# Mutating an antibody Fv against an antibiotic biosynthesis monooxygenase

The target was antibiotic biosynthesis monooxygenase from a Rhodospirillaceae bacterium.

Target sequence: MQAAIATLTAKEGAVDDLLAVGQEMAAAVNANEPGCLSYEVFKGEEANTIVFVERYENEAATEAHRNSDHFKTIGARMGPFMAARPAVLRLSDE

Starting Fv, numbered sequentially along each chain: VH: EVQLQQSGVELVRAGSSVKMSCKASGYDVTSYIMNWVKQRPGQGLEWIGYNFPIFNFATYNEKFKGKTTLTVDKSSNTAYMQLRSLTSEDSAVYFCARSDFESPGNEFDYWGQGTTLTVSS VL: DIQMTQIPSSLSASLGDRVSISCRASQDIKNNLNWYQQKPDGTIKLLIYFADDLASGVPSRFSGSGSGTDYSLTISNLEQEDIATYFCQQARGRSFTFGGGTKLEIK

A model of the two together, with the target as the first chain:
């Protein structure tokens, strides 16, 4: 099993907009990626952050997420609200 | 196999602009970050910035802000760097280099062969 | 920006030697330190990432070490093909910066 914790930092005043696009991403992933075990988005404890908590069946499922059209399409709509590149923590139960 | 093939030698006049290409093969250019690096003799390697297609933004070293525009074209699987208002200080070898935003080191795992730019007066 | 000080700027050694190159960052970079090799023909490849992880296809005679602000690249059993210029890079900051480079020659 593979997991990721991805923290995105919004521009000042943009966290609710970023979260809304993140919620669209979560909906698309959960609807279209059978190898994704869970995909959830939260407001982070730090100001202006959102956090994705992601779980995948295996490495192939993680790659499928990364290469999906919905990831790229919806991800591109996040950029205008982002202050920096994501910080990603990758996890594995092996 | 991942490969980055850059456009050839550029000889341009001062004051003009140039647009260099970096064609990716073996992967989808929109799935990774594309970095650009300048190398002048005696100054080593200097990071210019990157394009991050997944999230549709670019980040620039402050030294190159206003000088440089970084773009990506999905249909040709090619990244581009435009330099404007060229001076002799822009004469250098320019590299493209791929990185993975999920890698903890942000390392540049594949490099193009470099494009030599010569700016004449 | 995070400054990278790389020493030495040049190094002359014999085949079979063990050599070390050092990089110091102006602040803690939390192991976000990579090493690259530039061959005389100008081509560049990744050697070491995240301070001590060996890149795919790189011989085990290359190793990285260090933490915090101080990092090293070590080449054991120096071979003719190791003639190159070596660069460290920090990738912690918003802007990435390289060390000044170390030109390695075989005497």
């Amino acid at each position: 099993m593979q997991a990721a914790i991805a923290t995105l930092t919004a521009k000042e005043g943009a966290v609710d907009d970023l979260l809304a696009v993140g919620q669209e991403m979560a909906a698309a992933v959960n609807a279209n990626e059978p190898g994704c075990l869970s995909y959830e988005v939260f407001k982070g404890e730090e100001a202006n952050t959102i956090v994705f908590v992601e779980r995948y069946e295996n490495e192939a499922a993680t790659e499928a997420h990364r290469n999906s059209d919905h990831f790229k399409t919806i991800g591109a709509r996040m950029g205008p609200f982002m202050a920096a590149r994501p910080a990603v923590l990758r996890l594995s139960d092996e | 196999e991942v490969q980055l093939q850059q456009s050839g030698v550029e000889l341009v006049r001062a004051g003009s602009s140039v647009k260099m290409s970096c064609k990716a093969s073996g992967y989808d250019v929109t799935s990774y970050i594309m970095n650009w690096v300048k190398q002048r003799p005696g100054q080593g390697l200097e990071w210019i910035g990157y394009n991050f297609p997944i999230f549709n933004f670019a980040t620039y070293n402050e030294k190159f802000k206003g000088k440089t525009t970084l773009t990506v074209d999905k249909s040709s699987n090619t990244a581009y760097m435009q330099l404007r208002s060229l001076t002799s200080e822009d004469s250098a070898v320019y590299f493209c280099a791929r990185s993975d935003f999920e890698s903890p080191g942000n390392e540049f795992d594949y490099w193009g062969q470099g494009t030599t730019l010569t700016v004449s007066s | 920006d995070i400054q990278m000080t790389q020493i030495p700027s040049s190094l002359s050694a014999s085949l079979g030697d063990r050599v070390s190159i050092s990089c110091r960052a102006s602040q803690d970079i939390k192991n976000n330190l990579n090493w690259y090799q530039q061959k005389p023909d100008g081509t560049i490849k990744l050697l070491i990432y995240f301070a001590d992880d060996l890149a795919s296809g790189v011989p085990s005679r290359f190793s990285g070490s260090g933490s915090g602000t101080d990092y090293s690249l070590t080449i054991s059993n120096l071979e003719q093909e190791d003639i190159a210029t070596y660069f460290c890079q920090q990738a912690r900051g918003r802007s990435f910066t390289f060390g000044g480079g170390t030109k390695l020659e075989i005497k």

All structures and outcomes here were computed, and none was measured in an experiment.

## VH S31L and F52L

The first candidate combined VH S31L and F52L, and predicted binding improved. VH Leu31 kept the backbone hydrogen bond to target Arg66 but lost serine's bonds to target Asn67 and Lys72. VH Phe52 had rested against target Arg85 and Pro86, whereas leucine only grazed Pro86.

Nearby, VH Tyr50, Ile54 and Phe55 gained packing, which may have outweighed the lost hydrogen bonds. Neither mutation could be credited alone, and both entered the current lead.

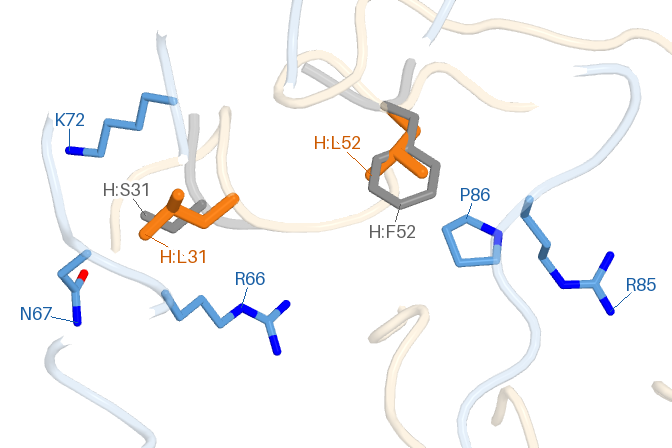
VH S31L and F52L, with old side chains in gray, new ones in orange, and target Arg66, Asn67, Lys72, Arg85 and Pro86 in blue. Dashes in these pictures mark polar contacts in a single prediction; the text counts only contacts that most of the models share.

## VH F57L and N106L

With VH F57L and N106L, predicted binding was sharply reduced. In the current lead, VH Phe57 covered target Met82, Ala83 and Ala84, and VH Asn106 hydrogen-bonded to target Arg85. The candidate could not be placed reliably, so its contacts were unknown. Losing the broad ring, the polar amide or both may have been responsible. The pair was dropped.

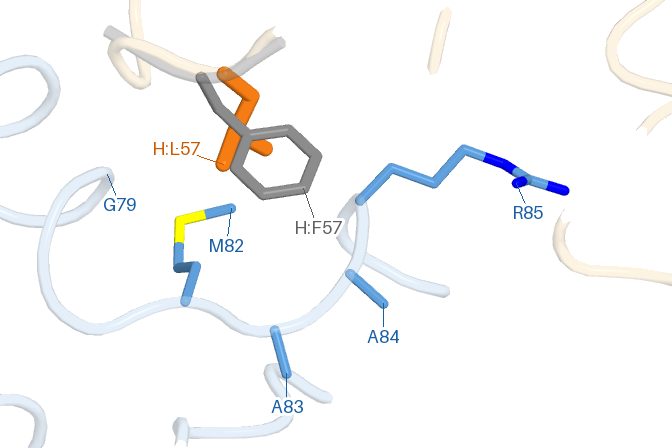
VH F57L laid onto the earlier design's pose, beside target Met82, Ala83 and Ala84.

## VL R94E

VL R94E improved predicted binding and was carried forward. The arginine had only brushed target Thr9, Ala83 and Ala84, and the glutamate found no consistent partner, so direct contacts did not explain the gain. Because charges act at a distance, a negative side chain plausibly suited the surroundings of target Arg85 better than a positive one.

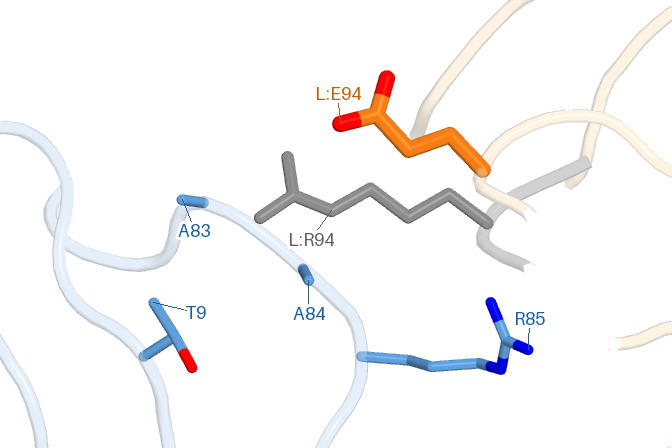
VL R94E with target Thr9, Ala83, Ala84 and Arg85.

## VH L52S and E102N

Pairing VH L52S with E102N greatly reduced predicted binding, and neither was kept. VH Leu52 had made little contact, but VH Glu102 had formed salt bridges with target Arg66 and Arg90 and leaned on Val88. No dependable binding arrangement emerged for the candidate. Removing the charge that paired with these arginines was the likelier cause, although L52S could have contributed.

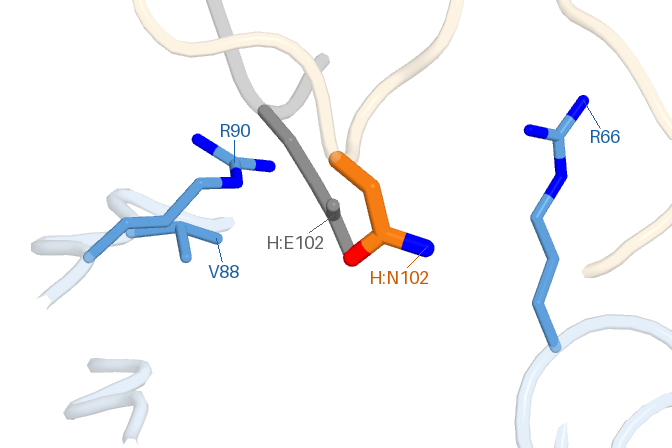
VH E102N with target Arg66, Val88 and Arg90.

## VH I54F and VL F96Y

Predicted binding was much reduced by VH I54F with VL F96Y, so the current lead stood. Like isoleucine, VH Phe54 lay against target Phe71 and Lys72, but neighboring VH Phe55 lost its contact with Phe71. VL Tyr96 exchanged packing against target Arg85 for a hydrogen bond. The larger residue at VH 54 may have crowded this helical surface, though its effect was not isolated.

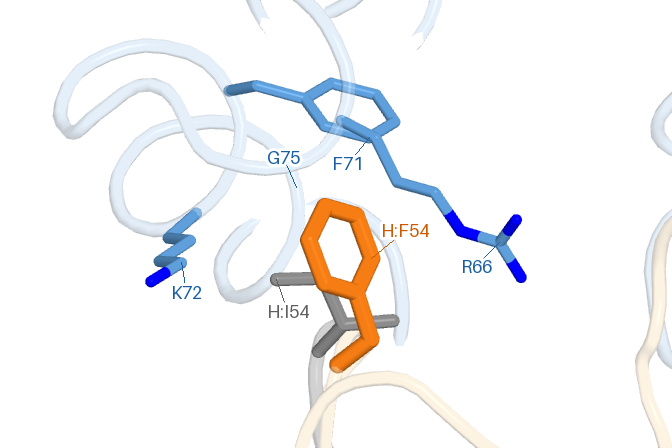
VH I54F with target Arg66, Phe71, Lys72 and Gly75.

## VH Y32M and N106Y

VH Y32M and N106Y left predicted binding essentially unchanged and were not retained. Either residue at VH 32 only skimmed target Arg66. VH Tyr106 replaced asparagine's hydrogen bond to target Arg85 with packing, and bonded to the backbone of target Pro86. One set of interactions seemed to substitute for another.

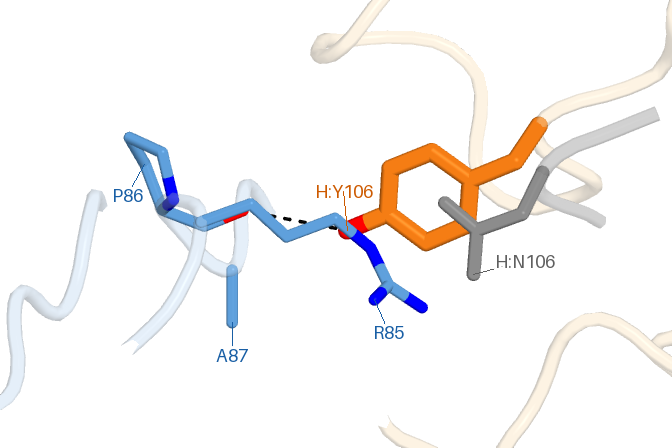
VH N106Y with target Arg85, Pro86 and Ala87.

## VH I33F

After VH I33F, predicted binding was about the same. The ring settled against target Arg85, which isoleucine had scarcely reached, and other contacts formed with target Arg66 and Arg85. However, VH Phe55 lost its packing against target Met82, perhaps offsetting those gains. The current lead kept isoleucine.

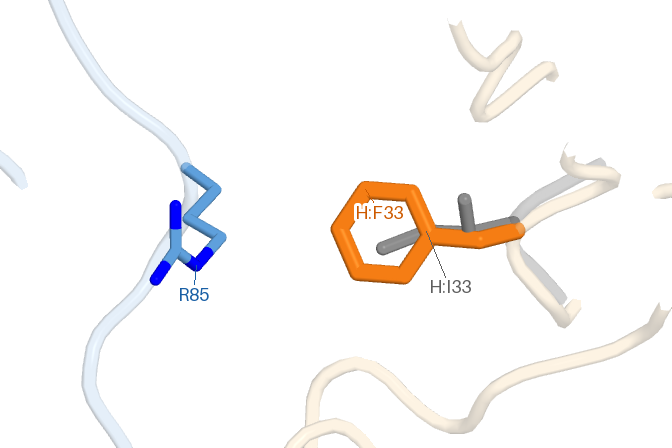
VH I33F with target Arg85.

## VH F101W and VL F96Y

Combining VH F101W with VL F96Y made no appreciable difference to predicted binding, and both were set aside. VH Trp101 preserved the packing against target Pro86 and Val88, reached Phe71 and added a backbone hydrogen bond to Arg85. VL Tyr96 largely lost phenylalanine's contact with that arginine. Tolerance of F96Y here suggested that VH I54F had caused the earlier loss, unless tryptophan was masking a cost.

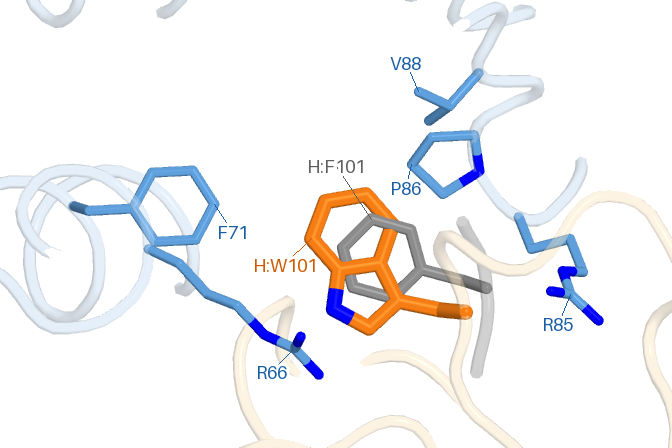
VH F101W with target Phe71, Arg85, Pro86 and Val88.

## VH Y32D and N56F

The candidate carrying VH Y32D and N56F showed strongly reduced predicted binding and was discarded. VH Asp32 turned a marginal contact with target Arg66 into a salt bridge, but VH Asp100 lost its own, so the arginine merely changed partners. VH Phe56 lay against target Ala76, as asparagine had, while VH Lys74 came close to target Lys72. Charge repulsion or a poorly accommodated ring could have contributed.

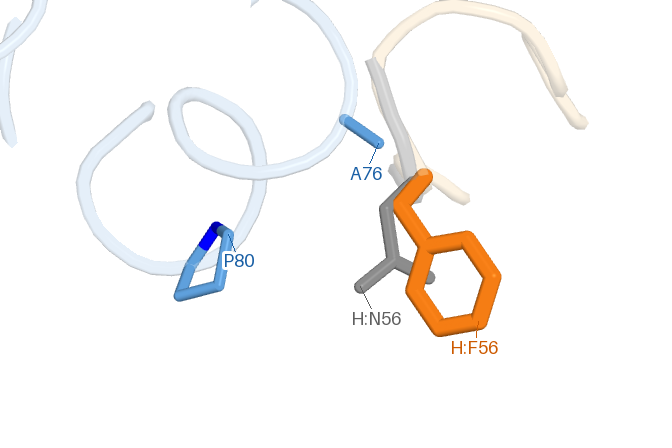
VH N56F with target Ala76 and Pro80.

## VH Y50W and VL G93Y

Together, VH Y50W and VL G93Y reduced predicted binding, leaving the current lead in place. VH Trp50 met target Arg85 as tyrosine had. VL Gly93 had lightly touched that arginine, but its replacement made no lasting contact. The contacts offered no clear explanation, though added bulk or the loss of glycine's flexibility might have mattered.

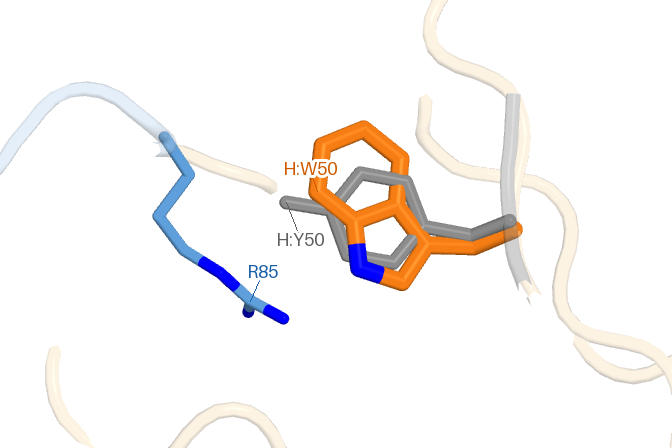
VH Y50W with target Arg85.

## VH D100E and VL F96E

Predicted binding was effectively unchanged by VH D100E and VL F96E, and neither was adopted. The longer VH Glu100 lost the salt bridge to target Arg66, and VL Glu96 gave up the ring's packing against target Arg85. VH Ile33, Phe101 and Asn106 gained contacts with Arg85, possibly compensating.

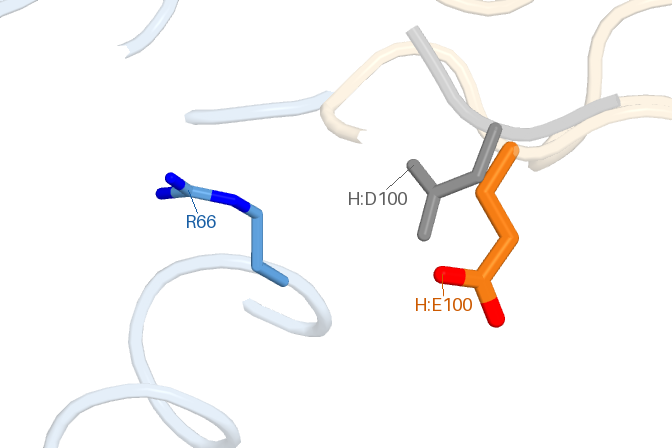
VH D100E with target Arg66.

## VH D100S

On its own, VH D100S left predicted binding roughly unchanged. Serine lost the salt bridge to target Arg66 and formed nothing stable in its place. The bridge therefore appeared dispensable, perhaps because VH Glu102 also paired with that arginine. Aspartate stayed in the current lead.

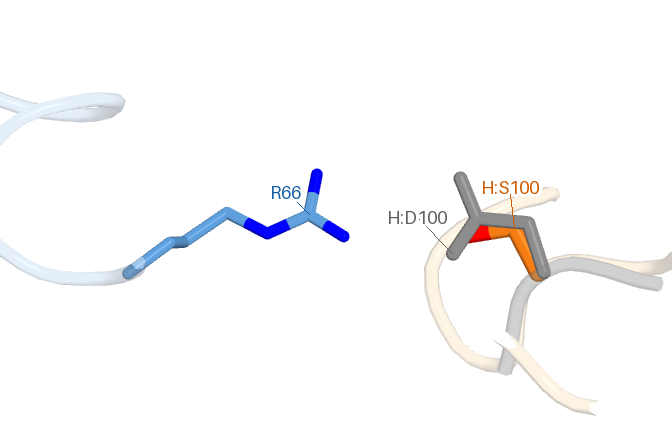
VH D100S with target Arg66.

## VH N56F and E102D

When VH N56F was paired with E102D, predicted binding was severely reduced, and the candidate was rejected. VH Phe56 again kept the contact with target Ala76. The shorter VH Asp102 retained the salt bridges to target Arg66 and Arg90 but no longer packed against Val88. Glutamate's length may have mattered, yet N56F appeared in both this loss and an earlier one, making it a suspect too.

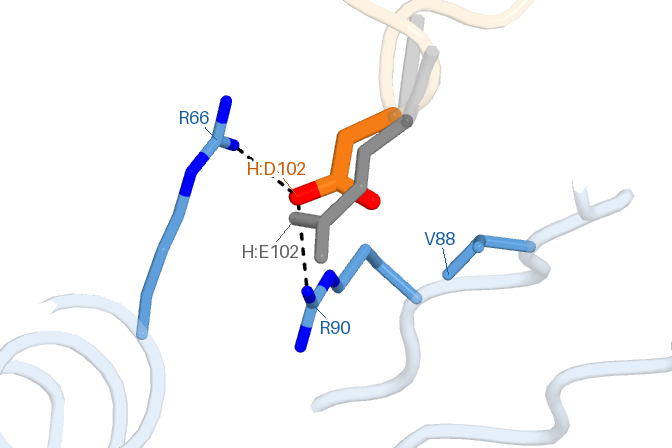
VH E102D with target Arg66, Val88 and Arg90.

## VH Y50F and I54S

With VH Y50F and I54S, predicted binding held about level. VH Phe50 still lay against target Arg85, suggesting that this contact did not need the hydroxyl. VH Ser54 lost the packing against target Phe71 and Lys72 but kept the main-chain hydrogen bond with Ala76, which may explain why a small residue was tolerated. Neither mutation was taken forward.

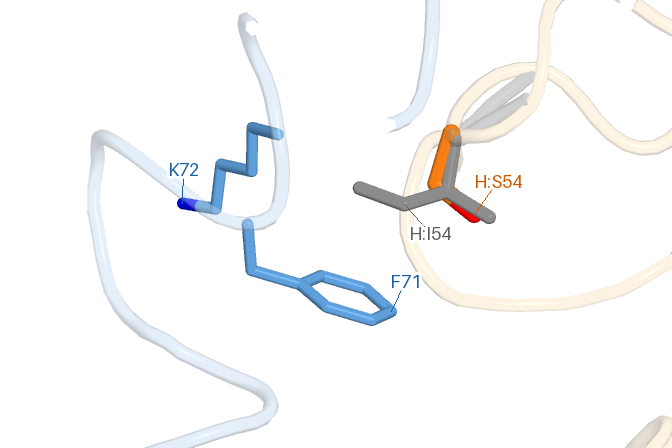
VH I54S with target Phe71 and Lys72.

## VH I54V and F101Y

VH I54V and F101Y improved predicted binding, and both joined the current lead. VH Val54 kept isoleucine's contacts with target Phe71, Lys72 and Ala76 with less bulk. VH Tyr101 stayed against target Pro86 and Val88 and also reached Arg66. Elsewhere, VL Glu94 gained a salt bridge to target Arg85. These additions may have produced the gain, but neither mutation was tested alone.

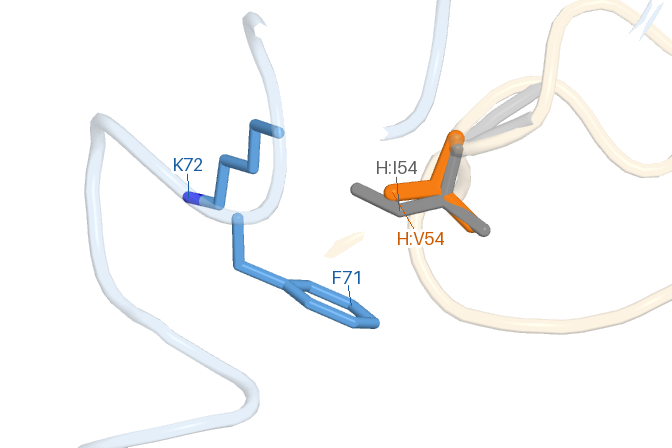
VH I54V with target Phe71 and Lys72.

## The resulting design and what the predictions favored

The best design carried VH S31L, F52L, I54V and F101Y with VL R94E, and its predicted binding was greatly improved over the start.

Final sequence: VH: EVQLQQSGVELVRAGSSVKMSCKASGYDVTLYIMNWVKQRPGQGLEWIGYNLPVFNFATYNEKFKGKTTLTVDKSSNTAYMQLRSLTSEDSAVYFCARSDYESPGNEFDYWGQGTTLTVSS VL: DIQMTQIPSSLSASLGDRVSISCRASQDIKNNLNWYQQKPDGTIKLLIYFADDLASGVPSRFSGSGSGTDYSLTISNLEQEDIATYFCQQARGESFTFGGGTKLEIK

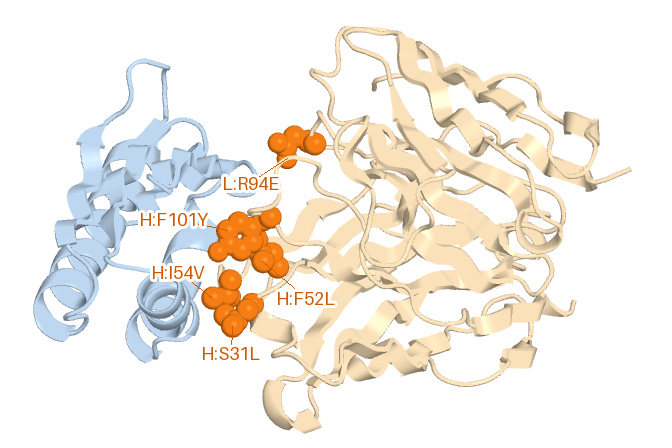
The whole final complex, with the target in pale blue, the binder in pale orange and the mutated side chains as orange spheres.

The predictions favored acidic residues facing the target's positive charges, alongside aromatic packing. VH Glu102 bridged target Arg66 and Arg90 while reaching Val88, and VH Asp28, never varied, paired with target Lys72. Glutamate at VL 94, near target Arg85, was the only improvement traced to a single mutation. The charge at VH 100 appeared optional.

The preferred rings were VH Phe55 against target Phe71, Met78 and Met82, VH Phe57 along the target loop from Met82 to Ala84, and VH Tyr101 over target Arg66, Pro86 and Val88. VH Tyr50 and VL Phe96 met target Arg85 but tolerated some change. Leucines at VH 31 and 52 were favored as a pair, as was compact VH Val54 with Tyr101.

The predictions argued against large rings at VH 54 and 56, shortening or neutralizing VH Glu102, leucines at VH 57 and 106, and added bulk at VH 50 and VL 93. Each of these warnings came from paired mutations, so the blame on any one position remained an inference.